Antibody Substitutions at a Helical Site on a DNA-Binding Response Regulator

The target was a DNA-binding response regulator from Actinomycetota, possibly a single domain of the full protein. Its site comprised a helix with both charged and nonpolar side chains, together with neighbouring segments. The binder was an antibody Fv.

Target sequence: MTRVVAFVPDLMDRSRLMGTPGLELADRLEDLQAAATGAQLVLIDLSRPGALEVVPSLAPTPVIGFASHVDRDLLAAARRAGCARAVPRSTVLARRDGLERLLDDQSEDGPA

Starting Fv sequence: VH: QVQLVQSGAEVKKPGASVKVSCKASGYIGDNFFPHWVRQAPGQGLEWIGEFIPKYDLKNYNEKFKSKATMTVDTSTNTAYMELSSLRSEDTAVYYCASRTNPDSDDLDDYWGQGTLVTVSS VL: DIQMTQSPSSLSASVGDRVTITCSASSSARLYYWYQQKPGKAPKLLIYDASKLQSGVPSRFSGSGSGTDYTFTISSLQPEDIATYYCQQFYKRTFTFGQGTKVEIK

Structure prediction before any mutation:
Amino acid sequence: MTRVVAFVPDLMDRSRLMGTPGLELADRLEDLQAAATGAQLVLIDLSRPGALEVVPSLAPTPVIGFASHVDRDLLAAARRAGCARAVPRSTVLARRDGLERLLDDQSEDGPA
Amino acid sequence: QVQLVQSGAEVKKPGASVKVSCKASGYIGDNFFPHWVRQAPGQGLEWIGEFIPKYDLKNYNEKFKSKATMTVDTSTNTAYMELSSLRSEDTAVYYCASRTNPDSDDLDDYWGQGTLVTVSS
Amino acid sequence: DIQMTQSPSSLSASVGDRVTITCSASSSARLYYWYQQKPGKAPKLLIYDASKLQSGVPSRFSGSGSGTDYTFTISSLQPEDIATYYCQQFYKRTFTFGQGTKVEIK
Repeated sequence: MTRVVAFVPDLMDRSRLMGTPGLELADRLEDLQAAATGAQLVLIDLSRPGALEVVPSLAPTPVIGFASHVDRDLLAAARRAGCARAVPRSTVLARRDGLERLLDDQSEDGPA
Repeated sequence: QVQLVQSGAEVKKPGASVKVSCKASGYIGDNFFPHWVRQAPGQGLEWIGEFIPKYDLKNYNEKFKSKATMTVDTSTNTAYMELSSLRSEDTAVYYCASRTNPDSDDLDDYWGQGTLVTVSS
Repeated sequence: DIQMTQSPSSLSASVGDRVTITCSASSSARLYYWYQQKPGKAPKLLIYDASKLQSGVPSRFSGSGSGTDYTFTISSLQPEDIATYYCQQFYKRTFTFGQGTKVEIK
């Protein structure tokens, strides 16, 4: 089972992710680096204050960041910060049962 | 028309530090994304690092992580790079640049005139 | 860390010739740029995102490629194209320049 640690404070998004195998929710951003140790994947809501700044500290654990599809600059900056993928929110929710497979599919990313 | 204007040439002894400035003149708005690049005499270009001020994101070339410190004053749109523990092999022209995201056909790519830093005993 | 090889290191060609420069890397890039640098001047961006022509750059310049192998072409070399050309790629939070290709006119 793929262990995924996620920082997703939005209650609707959390509800949509409920039941995802191997998913572990972090309530606070400052806990994410420690929780990510030993995880196969980190999922992070980039729209939250301070979220982008944490991404570099999560290396070498792969990070998938998400935000609104209209926040192109934020998604590009996330790729610069080291996200393996930075994608629209809908992409994450559509693939919740196979989040680790997003690491293999780069076709939906914009340029960094 | 944005111009990046860098501080003047410096001559330093080994072990000293130097701080190079790079000021964006003209209107650049929130599009100041400084990069630092060096070029030793007769040599190619070497990327040092970048700073994305909006997100306080700094990326350094691993070779320069312990040598260079980048800062930005967003109130004046001035980037700074401090080089510490200078050695003769740090003699180079140091460029600043600002490059926006490649999402549009109007990608900005501005370069300063370069600052020669000479390190000699 | 990424290993990049830009070829050739120098070339000499006649006005009107087709010129091709290649860059190969040990890992696939997310971003790819081609720069022109004339003696004593700062670099000038010609190509971004591997194949997109920067505004104001003549159409004789082009780029192509994907993954680890990229090509830059001058379809008809002009006297003002005497310069050193550099590729630049982004991988894992690092930009890396190629070694450069010096282009001269015969």

All structures and changes in binding described here were computed rather than measured. Numbering ran sequentially along each chain rather than following an antibody scheme, and residues without a heavy-chain or light-chain label belong to the target.

In the starting model, the Fv lay across L74, A77, R79, R80 and A81, and reached L52, P56 and P111 in the C-terminal tail. Each candidate was made from the best design at that point, termed the parent sequence.

1. Light-chain L31->E replaced a CDR-L1 leucine that rested against P111. Compared with the parent sequence, predicted binding was stronger. The glutamate formed a salt bridge with R80, suggesting that pairing with this helical arginine was worth more than a nonpolar contact with the tail. The substitution was carried forward.

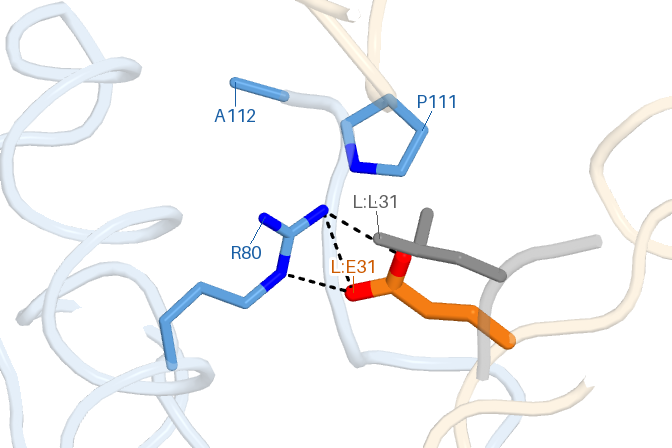
Light-chain L31->E beside R80, P111 and A112, with the old side chain in gray, the new one in orange and target residues in blue. Throughout, dashed lines are the polar contacts of just the one model drawn; the text counts only contacts that most of the models share.

2. Light-chain R30->Y, E31->D and R93->P altered, respectively, faint contacts with A84, Q106 and D109, the salt bridge to R80, and CDR-L3 packing against P56, A81 and G82. The modelled interaction suffered greatly, and the candidate was discarded. No reliable pose emerged, so contacts could not explain the loss, although a shorter acid or a proline-constrained loop might have contributed.

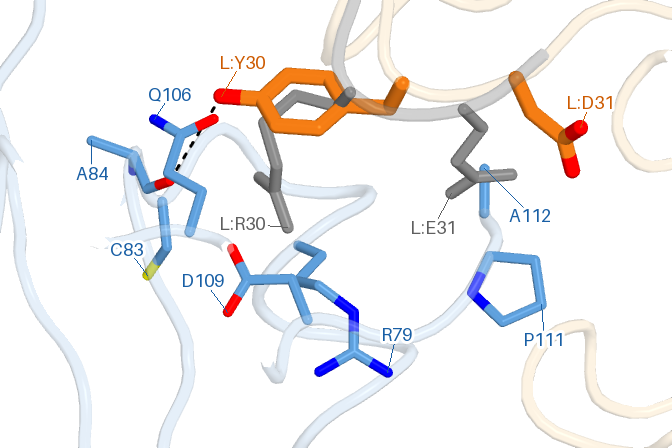
Light-chain R30->Y and E31->D, shown with R79, A84, Q106 and D109.

3. Light-chain R30->L and E31->D changed the same CDR-L1 positions, while light-chain F90->L replaced a CDR-L3 ring lying against R80. Predicted binding was impaired, and the parent sequence stood. In a shifted pose, light-chain L30 met A84 and made a backbone hydrogen bond with R79, light-chain D31 paired with R79 instead of R80, and light-chain L90 only grazed R79 and A112. Reduced light-chain engagement of R80 was a plausible cause.

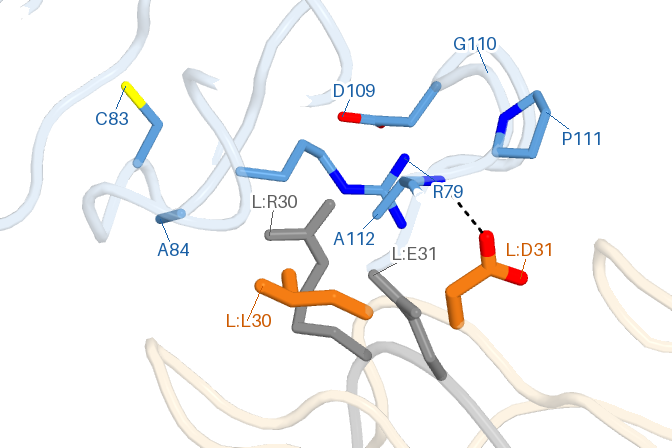
Light-chain R30->L and E31->D, shown with R79, A84 and A112.

4. Heavy-chain R99->E, N101->H and D103->P fell in CDR-H3, where the arginine sat near the like-charged R80, the asparagine brushed D73 and the aspartate paired with R79. Computed affinity improved over the parent sequence, and all three were kept. Heavy-chain E99 formed a salt bridge with R80, heavy-chain H101 lay against R72, D73 and A76, and heavy-chain P103 only skimmed R72. Turning repulsion into attraction, together with broader packing, probably outweighed the lost bridge to R79, though no substitution was isolated.

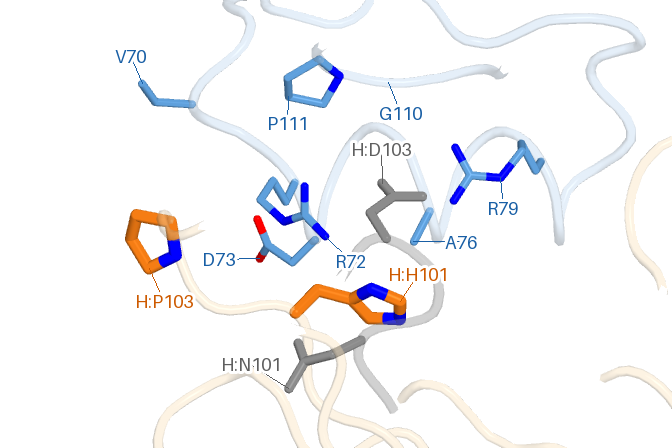
Heavy-chain N101->H and D103->P, shown with R72, D73, A76 and R79.

5. Light-chain F90->Q, R93->L and F95->I removed two CDR-L3 rings that contacted R80, the first also touching R79, and the arginine covering P56, A81 and G82. With the parent sequence as the baseline, they sharply lowered predicted affinity and were dropped. The Fv could not be placed with confidence. Aromatic faces suit arginine side chains, so their removal offered a possible explanation.

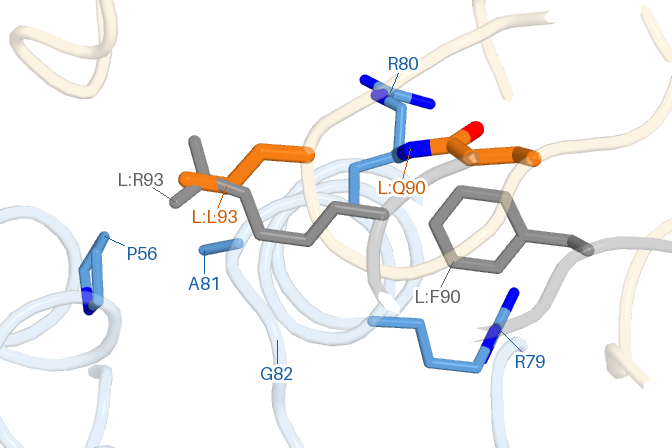
Light-chain R93->L and F90->Q, shown with P56, R79, R80, A81 and G82.

6. Heavy-chain F32->Y changed a CDR-H1 residue without stable target contact, and heavy-chain D105->G removed a CDR-H3 acid paired with R72. The expected effect on affinity was beneficial, and both entered the parent sequence. The tyrosine likewise made no stable contact and the glycine scarcely reached R72, but heavy-chain F33 gained packing against A76 and R80. The loops may have settled more favorably, since contacts at the substituted positions did not explain the gain.

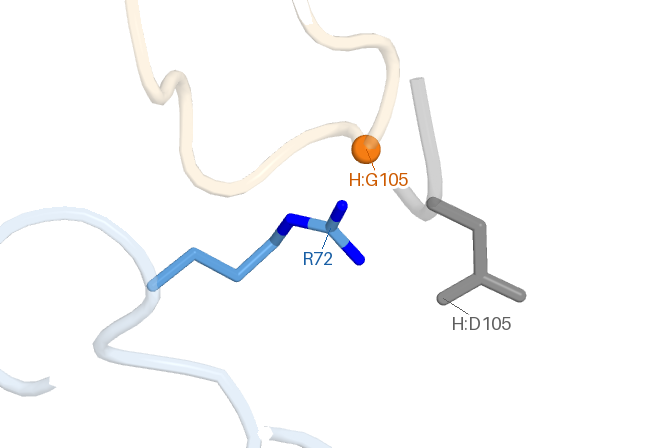
Heavy-chain D105->G, shown with R72.

7. Light-chain R30->Q replaced an arginine that now lay against the like-charged R85 and hydrogen-bonded to the backbone of L102, D105 and S107. Predicted binding was equivalent to that of the parent sequence, which was retained. The glutamine bonded to the backbone of C83 and A84, while light-chain K52 lost its salt bridge to E108. Relief of repulsion may have offset the lost contacts.

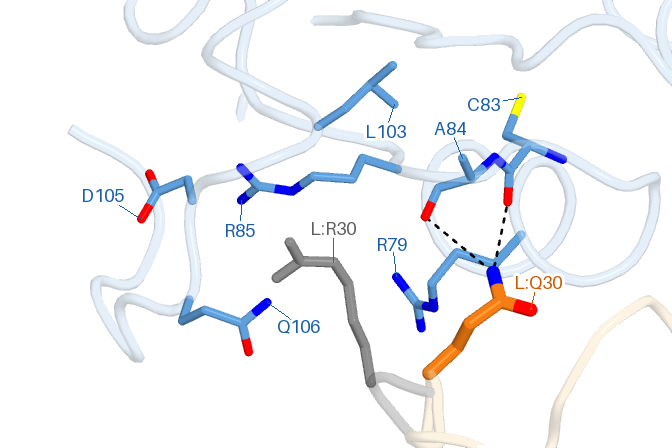
Light-chain R30->Q, shown with C83, A84, R85 and D105.

8. Heavy-chain P102->L, at a CDR-H3 position that grazed R72, was combined with light-chain R30->Q, which again removed the arginine beside R85. The modelled interaction was essentially unaffected, and neither was kept. The glutamine again reached the backbone of C83 and A84, and the leucine remained marginal to R72, apparently finding little surface to bury.

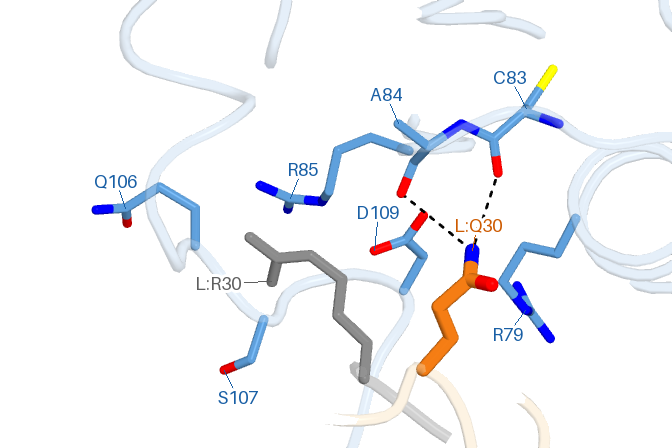
Light-chain R30->Q, shown with C83, A84, R85 and S107.

9. Light-chain K92->G removed a CDR-L3 lysine that had no persistent contact with the target. In predicted binding, the candidate was effectively unchanged and was not adopted. The glycine made no lasting contact either, suggesting that this position contributed little despite its neighbours at the interface.

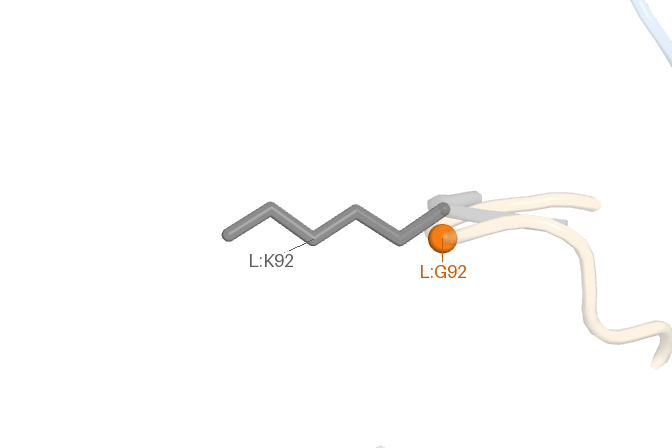
Light-chain K92->G, with no target residue near enough to draw.

10. Heavy-chain D30->N neutralized a CDR-H1 aspartate lacking a steady partner on the target. Computed affinity stayed near that of the parent sequence, which remained in place. The asparagine also found no partner, so the charge probably lay too far from the target's arginines to matter.

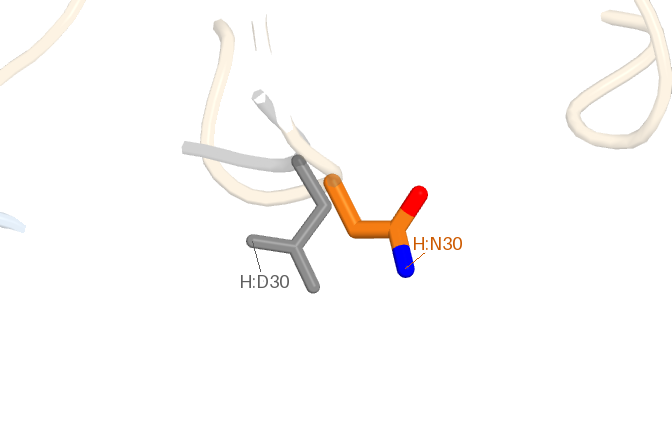
Heavy-chain D30->N, with no target residue in drawing range.

11. Heavy-chain Y55->D replaced a CDR-H2 tyrosine that covered L52, L74 and A77 and hydrogen-bonded to D73, while light-chain R93->Q changed the contact with P56, A81 and G82. Together they greatly lowered predicted affinity and were rejected. No dependable pose was available to interpret, but an acid would be expected to suit a nonpolar patch beside D73 poorly.

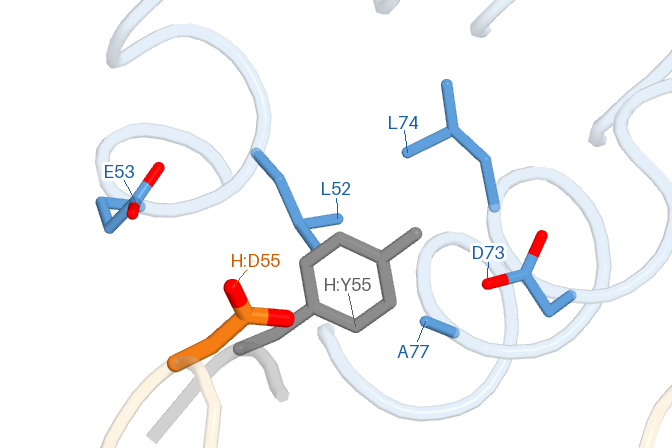
Heavy-chain Y55->D superimposed on the parent pose, shown with L52, D73, L74 and A77.

12. Light-chain Y91->A truncated a CDR-L3 tyrosine with no consistent target contact. No appreciable effect on affinity was expected, and the parent sequence stood. The alanine was similarly uninvolved, implying that this ring was dispensable for the modelled interface.

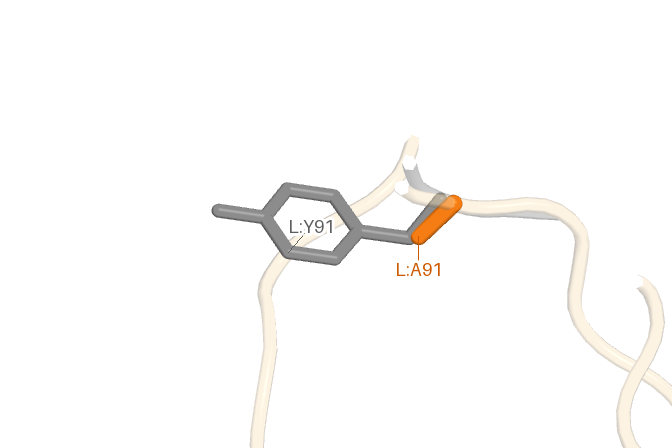
Light-chain Y91->A, with no target residue close enough to show.

13. Heavy-chain E50->P replaced a CDR-H2 glutamate that lay against R80 and formed a salt bridge with it. Predicted binding was far weaker than for the parent sequence, so the glutamate stayed. The proline hardly reached R80, and heavy-chain F33, K54 and Y55 lost contacts with D73, although others appeared nearby. The missing charge pair was the likely cause, perhaps compounded by proline distorting the backbone.

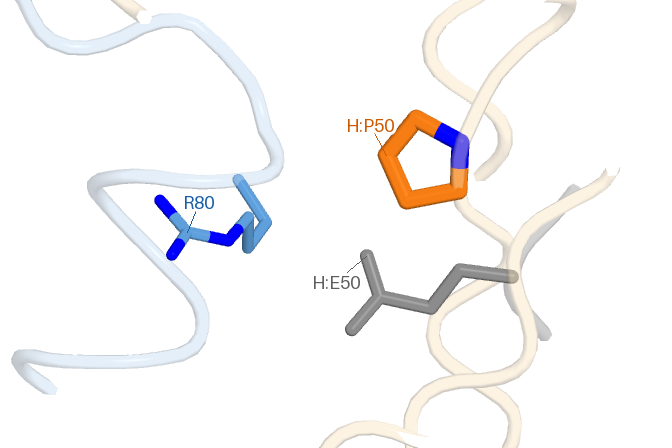
Heavy-chain E50->P, shown with R80.

14. Light-chain R30->Q and R93->L replaced the arginine beside R85 and the one over P56, A81 and G82. The computed interaction was largely unaffected, and neither was carried forward. The glutamine bonded to the backbone of C83 and A84, while the leucine lightly touched R79 through G82. This tolerance suggested that the loss in candidate 5 involved the phenylalanine substitutions rather than light-chain R93->L alone.

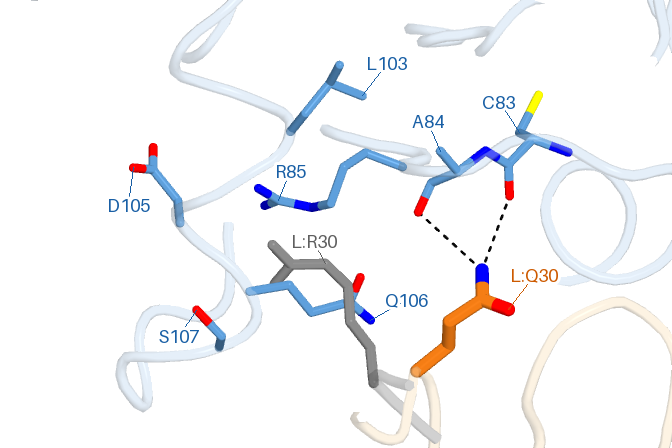
Light-chain R30->Q, shown with C83, A84, R85, D105 and S107.

15. Heavy-chain Y55->G removed the ring over L52, L74 and A77, heavy-chain L57->I reshaped a contact with R80 and A81, and light-chain F90->Q replaced the ring against R79 and R80. Predicted binding was severely impaired, and the candidate was discarded. In a different pose, heavy-chain G55 brushed Q33, heavy-chain I57 met S57, and light-chain Q90 bonded to the backbone of R79 and R80. The combined loss of packing probably destabilized the earlier arrangement.

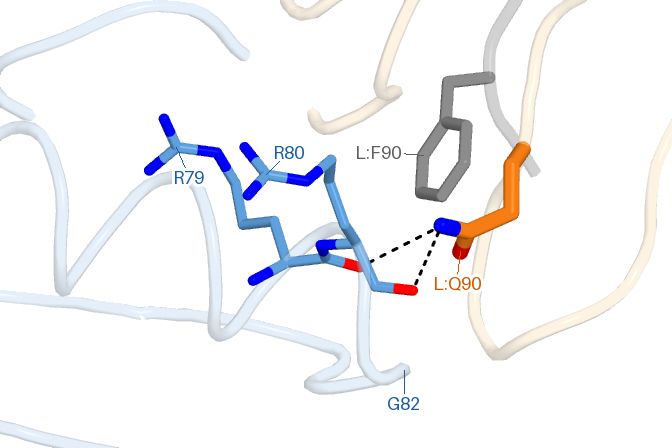
Light-chain F90->Q, shown with R79, R80 and G82.

Candidate 6 was the best design overall, with a confidently modelled interface and far better predicted binding than the start. It carried light-chain L31->E and heavy-chain F32->Y, R99->E, N101->H, D103->P and D105->G.

Final Fv sequence: VH: QVQLVQSGAEVKKPGASVKVSCKASGYIGDNYFPHWVRQAPGQGLEWIGEFIPKYDLKNYNEKFKSKATMTVDTSTNTAYMELSSLRSEDTAVYYCASETHPPSGDLDDYWGQGTLVTVSS VL: DIQMTQSPSSLSASVGDRVTITCSASSSAREYYWYQQKPGKAPKLLIYDASKLQSGVPSRFSGSGSGTDYTFTISSLQPEDIATYYCQQFYKRTFTFGQGTKVEIK

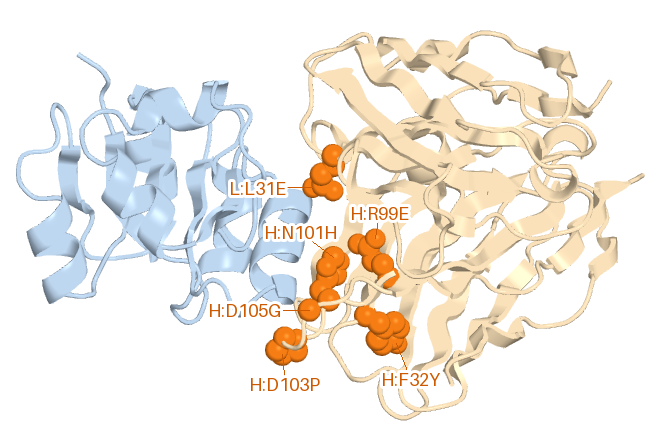
The final complex, with the target in pale blue, the binder in pale orange and side chains differing from the start as orange spheres.

Above all, the predictions favored surrounding R80 with acids at heavy-chain 50 and 99 and light-chain 31, supported by aromatic rings at heavy-chain 33 and light-chain 90 and 95. They also favored nonpolar coverage of L52, L74, A77 and A81 by heavy-chain I52, Y55 and L57, with heavy-chain H101 against R72, D73 and A76. Single substitutions supported heavy-chain E50 and light-chain E31, whereas the other assignments rested on grouped changes or on contacts alone.

The substitutions tried at heavy-chain 30 and 102 and light-chain 91 and 92 made little predicted difference, as did glutamine at light-chain 30 and leucine at light-chain 93. The predictions argued against proline at heavy-chain 50 and, less directly, against a positive charge facing R80, a shorter acid at light-chain 31, or removal of the rings at heavy-chain 55 and light-chain 90 and 95.